Client: The target is a DUF2922 domain-containing protein from Clostridia: MSIINQKDLVLTYKKEDDSHYSLTVADYKDGITDAEVKTGAQAILTQDIFAPGGMDLTALVSAKRVDKTTTDVSLAN

The starting nanobody is: QVQLVESGGGMVQPGGSLRLSCAASGFTFRYYFMSWVRRAPGKGPEWVSTIENGYGNTNYADSVKGRFTISRDNAKNTLYLQMNSLKPEDTALYYCAAFNVLLIDPHWGQGTQVTVSS

Predicted structure:
């Protein structure tokens, strides 16, 4: 028997052409605050380490915590 | 101690192939997005490719799309870049970088040189 928990942060950014790009940060730290998420997600905007489609990200549009729990169903007879 | 150590660079003729590796230690590799960034002589950094940490999503710069393949092995804490159909324009120092939402500054390796020349 097991319980599996998946914890994702889904960050949506605006690109230079005003289109949106979403990325998923899997297995984020338990207890991360809204302030920590905002600070980290905004720090990516100033780094030269990710430019999807060859253009810079210009703004953070949204951030969502997505939690999923999977629990086995017993099949014992 | 955080370390990112790149390897696999070298000299190759146009049309050749190389496979770069980046060995990670000192942090929980599976939590991090991983990128390759290159710096050609006389130029600033150019983002090459990123692989996300959760579901295997990858992105490539247009200049390398179809020729380079990024991958990772979380069990070995290793990031890879398979480079095929290499061109002289691909000559650069190739860095791996690791970042997540909690880092103000990403972790960087020291780079591995790739030279494509006749």
């Amino acid at each position: 028997m097991s319980i599996i928990n998946q914890k994702d942060l889904v960050l949506t950014y605006k690109k230079e052409d005003d289109s949106h790009y979403s990325l998923t940060v899997a297995d984020y730290k338990d207890g991360i605050t809204d302030a920590e998420v905002k600070t980290g997600a905004q720090a990516i905007l100033t780094q030269d380490i990710f430019a999807p489609g060859g253009m810079d990200l210009t703004a953070l549009v949204s951030a969502k915590r997505v939690d999923k729990t999977t629990t086995d169903v017993s099949l014992a007879n | 101690q955080v370390q990112l150590v790149e390897s696999g660079g070298g000299m190759v003729q146009p049309g050749g192939s190389l496979r770069l590796s980046c060995a990670a230690s000192g942090f929980t590799f599976r939590y991090y997005f991983m990128s390759w960034v290159r710096r050609a002589p006389g130029k600033g950094p150019e983002w090459v490719s990123t692989i996300e940490n959760g579901y295997g999503n990858t992105n490539y710069a247009d200049s390398v799309k179809g020729r380079f393949t990024i991958s990772r092995d979380n069990a070995k804490n290793t990031l890879y870049l398979q480079m095929n159909s290499l061109k002289p324009e691909d000559t650069a120092l190739y860095y791996c970088a690791a970042f997540n939402v909690l880092l103000i500054d990403p972790h960087w390796g020291q780079g591995t040189q790739v030279t494509v020349s006749s």

Consultant: All structures and outcomes here are computed predictions, not laboratory measurements.

Client: Numbering each chain sequentially, the first step changes binder Phe33 to Tyr, Ser35 to Phe, Glu52 to Tyr and Asn53 to Ser. What happens?

Consultant: It comes out behind in the prediction, so the starting design remains the template, the best so far. Originally, binder Phe33 rests on target Leu23, Thr24 and Val25, Glu52 touches target Leu23, and Ser35 and Asn53 hydrogen-bond to the target's backbone. The variant has no reliable pose to show which change matters.

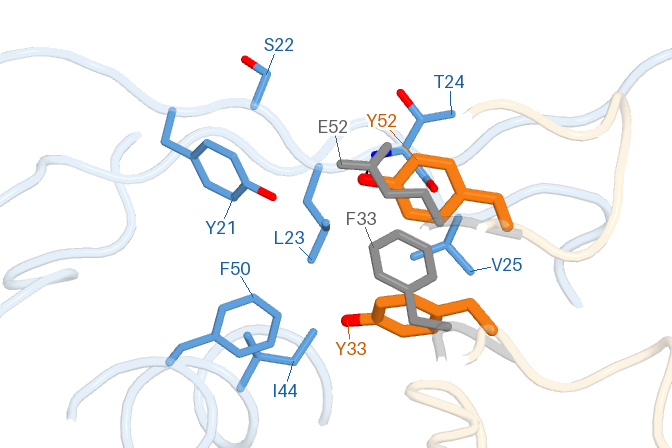
Phe33 to Tyr and Glu52 to Tyr near target Leu23, Thr24 and Val25, with old side chains gray, new ones orange and target residues blue. Each close-up shows one of several predicted models, with close polar atoms joined by dashes; some don't hold up in repeat predictions, and the text doesn't count them.

Client: What about binder Pro106 to Leu, in CDR3?

Consultant: Predicted affinity is higher, and this becomes the template. Proline touches target Gln47 and Ile49, while leucine keeps only Ile49. Elsewhere, binder Glu52 gains a hydrogen bond to the target's Thr24 backbone, Val101 reaches target Ile44, and Leu102 trades target Lys29 for Leu9, although Ile104 loses its backbone bond to target Gln47. Removing the rigid proline may let the loop settle against nonpolar surface.

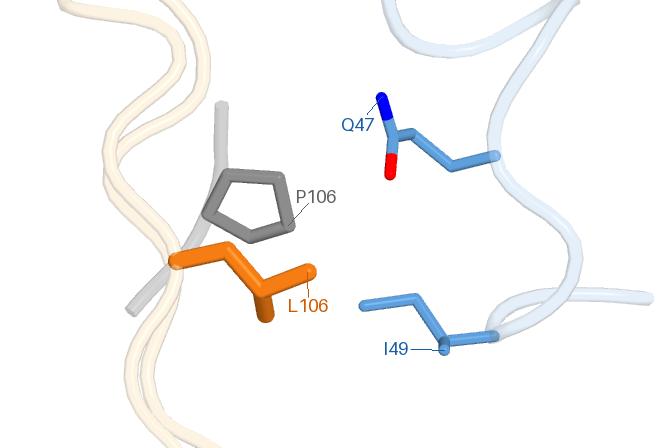
Pro106 to Leu beside target Gln47 and Ile49.

Client: And binder Arg30 to Gly, Phe33 to Trp, Thr50 to Ala and Gly54 to Gln?

Consultant: Predicted binding is reduced. The step removes Arg30, which forms a salt bridge with target Asp27, and shortens Thr50, which lies against target Phe50. Either could matter, but the variant cannot be placed with confidence.

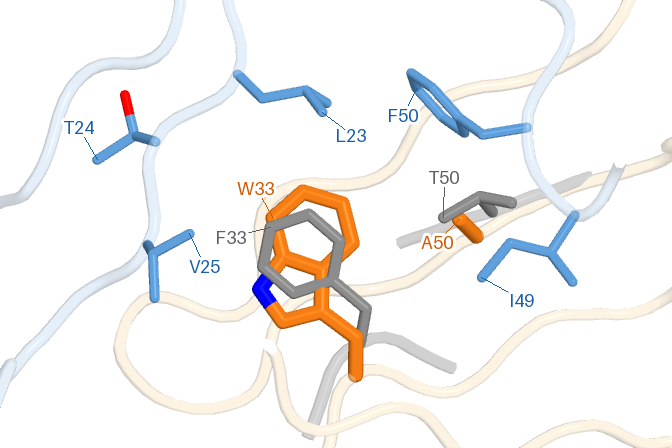
Phe33 to Trp and Thr50 to Ala near target Leu23, Val25 and Phe50.

Client: How do binder Phe33 to Tyr, Glu52 to Ser, Tyr55 to Arg and Phe99 to Met fare?

Consultant: Together they are predicted to destabilize the complex. In the template, Tyr55 hydrogen-bonds to target Gln6 and Asp8, and Phe99 leans on target Ile49. What replaces those contacts is uncertain, and no single change can be blamed.

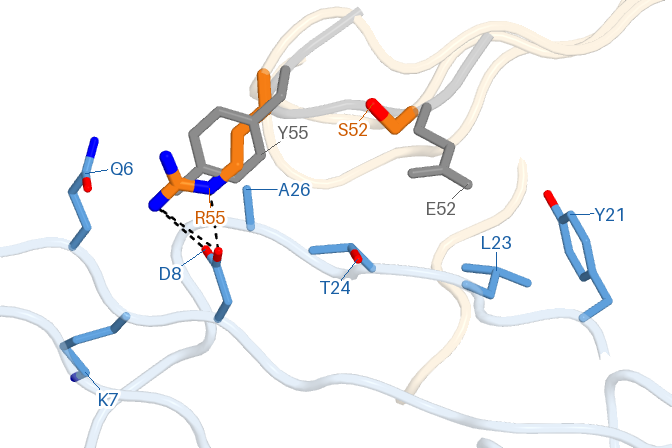
Tyr55 to Arg and Glu52 to Ser near target Gln6, Asp8 and Thr24.

Client: What does binder Val101 to Gln do in CDR3?

Consultant: It lowers predicted affinity. Valine fits against target Val25 and Ile44, whereas glutamine only grazes the surrounding surface. Its longer, polar side chain probably suits this hydrophobic patch poorly, since burying an amide without hydrogen-bond partners is costly.

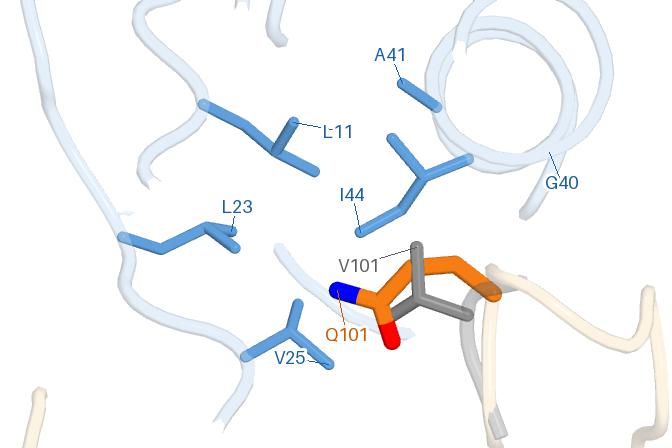
Val101 to Gln among target Val25, Gly40 and Ile44.

Client: Next are binder Tyr31 to Ile, Phe33 to Met, Ser35 to Gly and Glu52 to Arg.

Consultant: That design falls far behind in the prediction. The template's Tyr31 touches target Asp27, while its Phe33 and Glu52 meet the target strand around Thr24. Reversing the charge at binder position 52 might disrupt its backbone hydrogen bond, but no dependable pose confirms this.

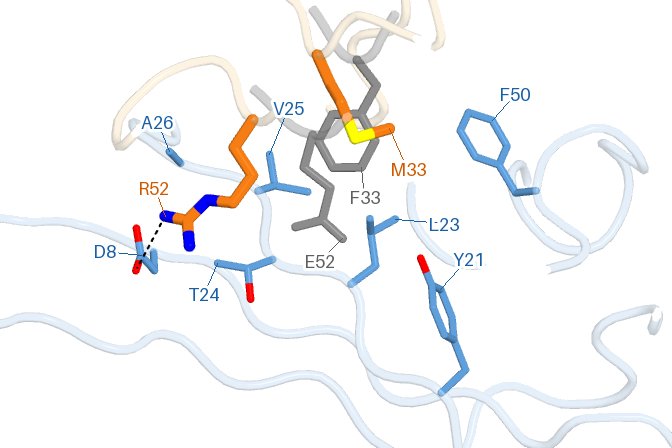
Glu52 to Arg and Phe33 to Met near target Leu23, Thr24 and Val25.

Client: And binder Tyr55 to Leu, in CDR2?

Consultant: Predicted binding is reduced. Tyrosine hydrogen-bonds to target Gln6 and Asp8 and lies against Thr24 and Ala26, while leucine makes no lasting contact. This spot seems to favor a side chain with reach and a hydrogen-bond donor.

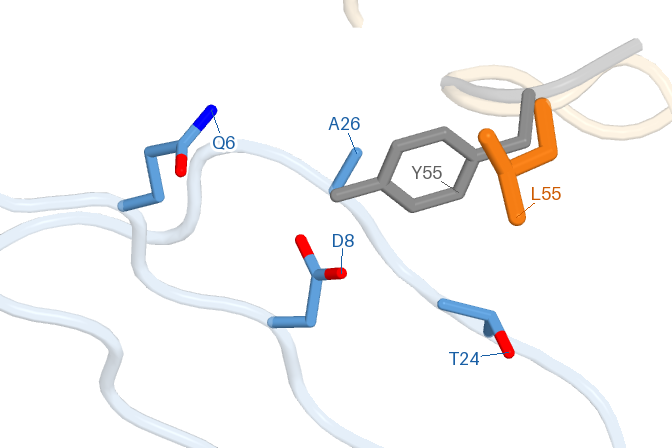
Tyr55 to Leu beside target Gln6, Asp8, Thr24 and Ala26.

Client: What about binder Asn59 to Thr, also in CDR2?

Consultant: Predicted binding is essentially unchanged, so the template keeps asparagine. Threonine still touches target Tyr21 but loses the hydrogen bond to it and the contact with target Pro52, suggesting that those add little.

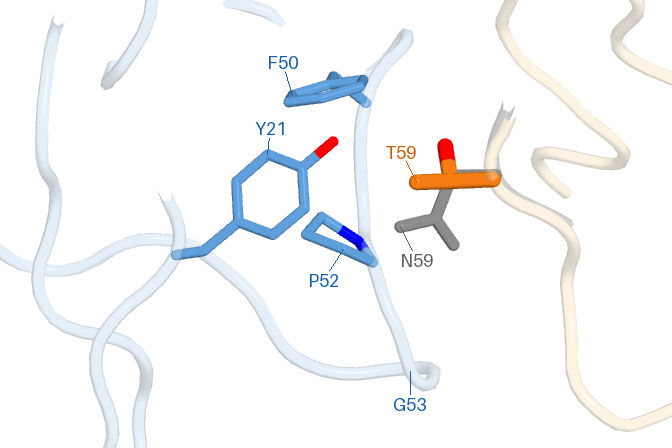
Asn59 to Thr near target Tyr21 and Pro52.

Client: Suppose the binder takes Thr50 to Gln, Glu52 to Leu, Asn53 to Ser and Ile104 to Leu?

Consultant: Predicted affinity is much lower. The template's Glu52 and Asn53 hydrogen-bond to the target backbone at Thr24 and Ala26, which a leucine side chain cannot do. Packing by Thr50 and Ile104 of the binder is also at stake, and without a trustworthy pose the cause stays open.

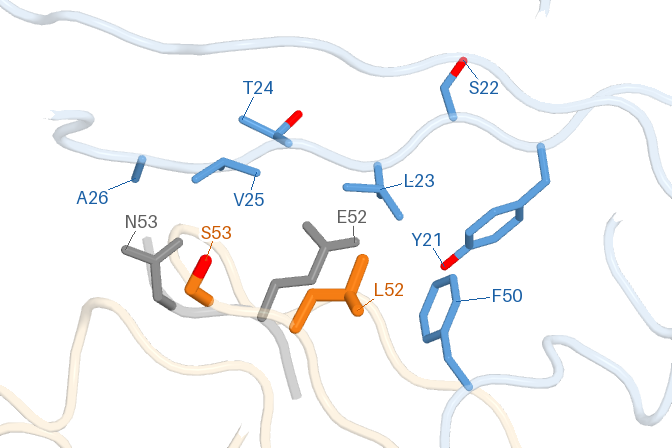
Glu52 to Leu and Asn53 to Ser along target Thr24, Val25 and Ala26.

Client: How about binder Ser35 to Gly, Val101 to Ser, Leu102 to Ile and Ile104 to Val?

Consultant: This step comes out behind in the prediction. The template's CDR3 covers nonpolar surface, including target Ile44 through Val101 and target Ala43 through Ile104. Smaller or more polar replacements may cover it less well, though their placement is unresolved.

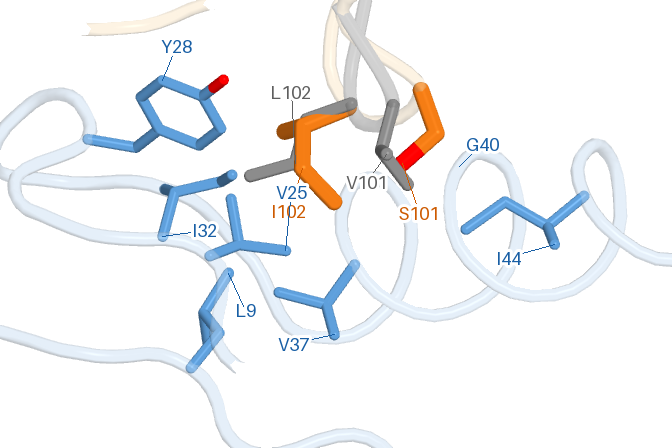
Leu102 to Ile and Val101 to Ser near target Leu9, Val25, Ile32 and Ile44.

Client: What comes of binder Gly54 to Trp, in CDR2?

Consultant: It is predicted to destabilize the complex. Tryptophan settles on target Ala26, which glycine hardly reaches, but binder Asn53 stops packing there, and binder Glu52 loses both target Leu23 and its bond to the Thr24 backbone. The bulky ring apparently gains its contact at its neighbors' expense.

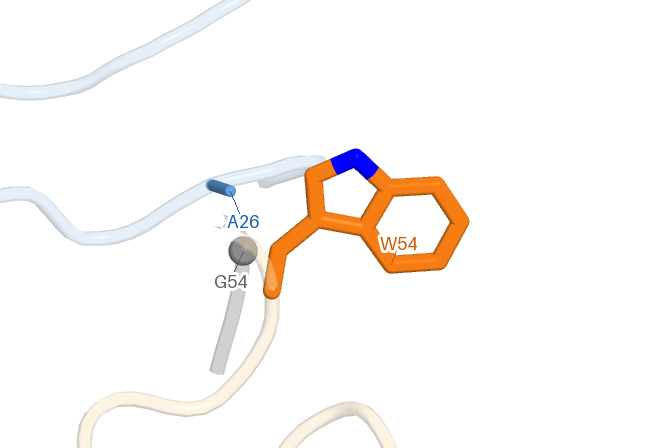
Gly54 to Trp beside target Ala26.

Client: And binder Phe33 to Leu, Tyr55 to Arg, Phe99 to Thr and Asp105 to Glu?

Consultant: Predicted binding is greatly improved, and all four enter the template. Arg55 replaces tyrosine's contacts with a salt bridge to target Asp8. Leu33 keeps only target Leu23, Thr99 merely skims target Ile49 and its surroundings, and binder position 105 has no steady contact either way. Binder Leu102 also gains target Val37. The charge pairing is a plausible contributor, but it is not isolated, and the same arginine appears in an earlier combination that falls behind.

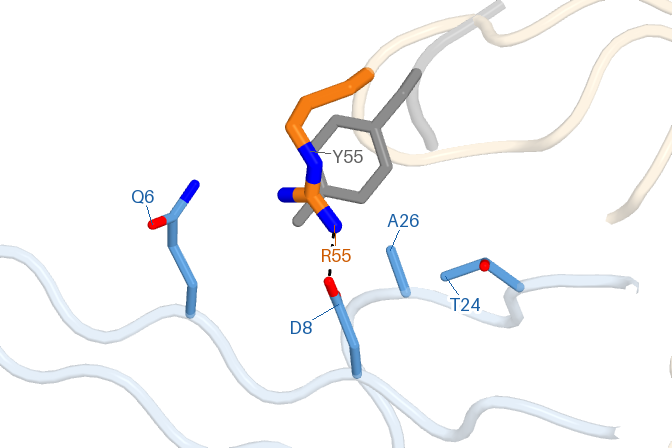
Tyr55 to Arg near target Gln6, Asp8, Thr24 and Ala26.

Client: On this template, what does binder Val101 to Gln do?

Consultant: Predicted affinity is far lower. Valine sits against target Val25, Gly40 and Ile44, while glutamine only brushes the stretch from Val25 through Tyr28. Binder Leu102 loses target Leu9 and Val37, and binder Ile104 loses target Thr39, so the disturbance seems to spread along CDR3.

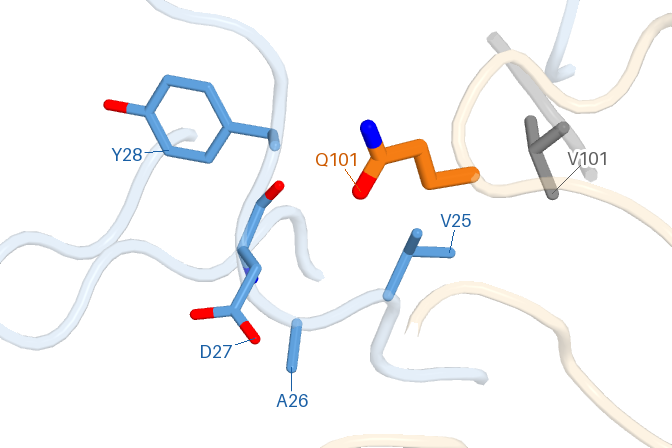
Val101 to Gln near target Val25 through Tyr28, with the old binder laid onto the new pose.

Client: Then binder Glu52 to Asp, Asn53 to Gln, Thr99 to Leu and Ile104 to Gly?

Consultant: They are predicted to destabilize the complex severely. Hydrogen bonds depend on distance, so even similar residues at binder positions 52 and 53 could miss the target backbone. Glycine also removes the side chain lying on target Thr39, Gly40 and Ala43. With no convincing pose, both explanations are tentative.

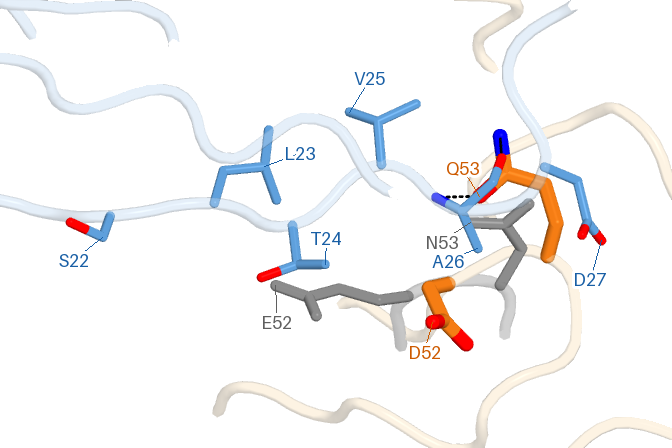
Asn53 to Gln and Glu52 to Asp along target Thr24, Val25 and Ala26.

Client: What about binder Thr50 to Ile, Arg55 to His, Val101 to Gln and Ile104 to Val?

Consultant: The design comes out far behind in the prediction, and its pose shifts. Ile50 still meets target Phe50, but His55 offers target Asp8 a hydrogen bond in place of the salt bridge. Gln101 leaves the hydrophobic patch to bond with the target's Asp27 backbone, and Val104 scarcely reaches target Gly40. The new polar contacts apparently cannot repay the combined losses.

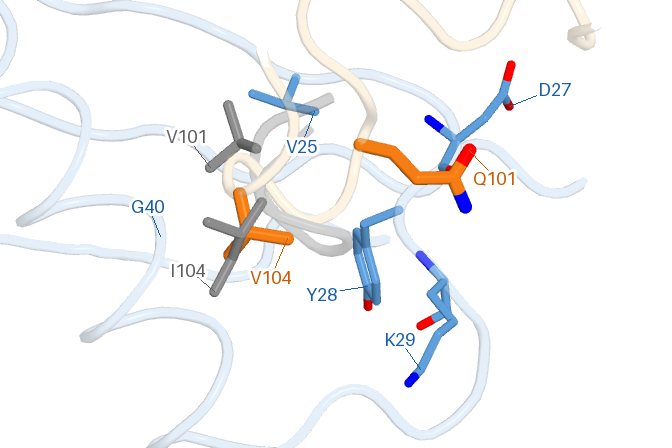
Val101 to Gln and Ile104 to Val near target Asp27 and Gly40, with the old binder laid onto the new pose.

Client: How does binder Arg30 to Tyr fare, in CDR1?

Consultant: It is predicted to stabilize the complex and joins the template. The salt bridge with target Asp27 gives way to a hydrogen bond and packing against that residue, while binder Tyr31 loses its contact there. Water can weaken a salt bridge, so a ring that both packs and bonds may be worth more here.

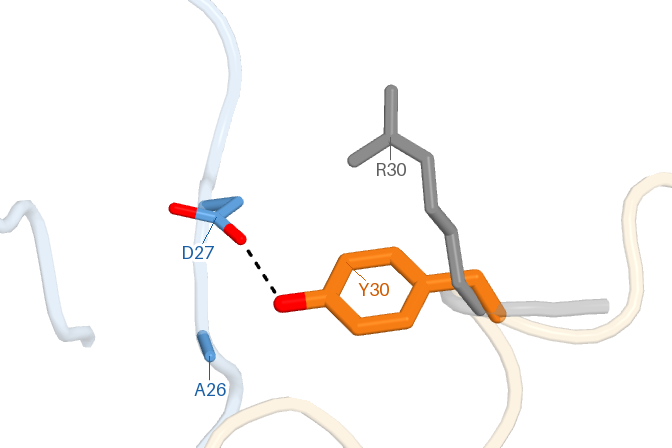
Arg30 to Tyr beside target Ala26 and Asp27.

Client: With that tyrosine in place, what about binder Val101 to Gln?

Consultant: Predicted binding is sharply reduced. Glutamine gives up valine's packing on target Val25, Gly40 and Ile44, and binder Leu102 and Ile104 again lose contacts. Binder Leu103 moves onto target Val25 and Gly40, evidently without making up the difference.

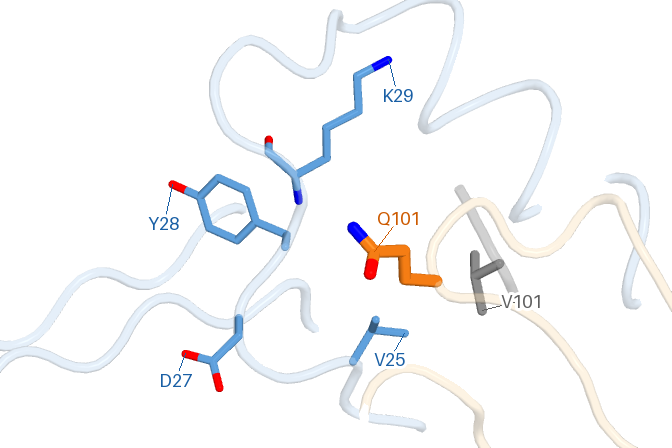
Val101 to Gln near target Val25, Asp27, Tyr28 and Lys29, with the old binder laid onto the new pose.

Client: And binder Leu102 to Ile, in CDR3?

Consultant: Predicted affinity is about the same, and leucine stays. Both side chains nestle against target Leu9, Ile32 and Val37, so this patch seems tolerant of different branching.

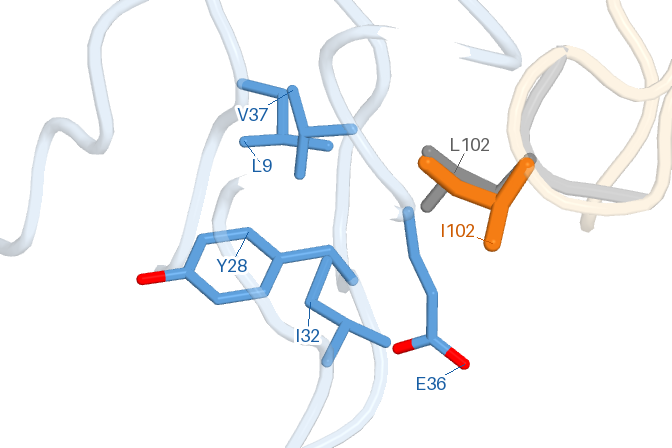
Leu102 to Ile among target Leu9, Ile32 and Val37.

Client: What about binder Leu102 to Asn?

Consultant: It comes out far behind in the prediction. Asparagine loses target Val37 and only grazes Leu9, Lys29 and Ile32. It is close to leucine in size but polar, which points to hydrophobic character as the requirement.

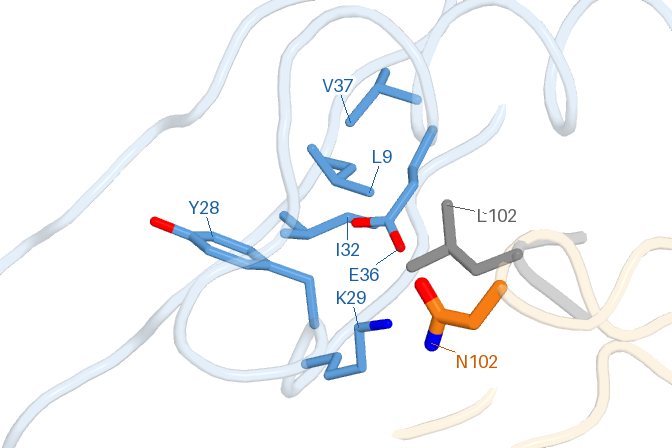
Leu102 to Asn among target Leu9, Lys29, Ile32 and Val37.

Client: Which design is best overall?

Consultant: The one carrying Arg30 to Tyr, Phe33 to Leu, Tyr55 to Arg, Phe99 to Thr, Asp105 to Glu and Pro106 to Leu. It comes out far ahead of the start in the prediction, with moderate confidence in its interface. Its sequence is: QVQLVESGGGMVQPGGSLRLSCAASGFTFYYYLMSWVRRAPGKGPEWVSTIENGRGNTNYADSVKGRFTISRDNAKNTLYLQMNSLKPEDTALYYCAATNVLLIELHWGQGTQVTVSS

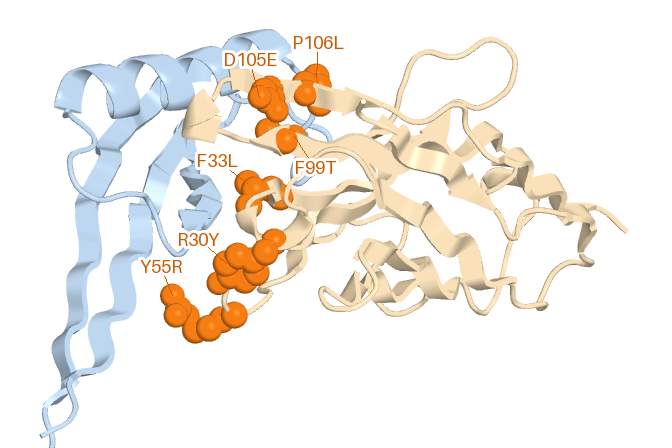
The whole final complex, with the target pale blue, the binder pale orange and side chains that differ from the start as orange spheres.

Client: So what does this target want from a binder?

Consultant: The predictions favor an aliphatic CDR3: Val101 against target Val25, Gly40 and Ile44, leucine or isoleucine at 102 against target Leu9, Ile32 and Val37, and leucine over proline at 106, beside target Ile49. Binder Ile104 lies along the target helix, Leu33 meets target Leu23, and Trp47 and Thr50 cover target Phe50, though no step tests these alone.

Elsewhere they favor well-placed polar groups: binder Glu52 and Asn53 bonding to the target backbone at Thr24 and Ala26, Tyr30 on target Asp27, and a long hydrogen-bond donor at 55 facing target Asp8, arginine in the best combination. They argue against polar side chains at binder positions 101 and 102, leucine at 55, and bulk at 54 that disturbs its neighbors.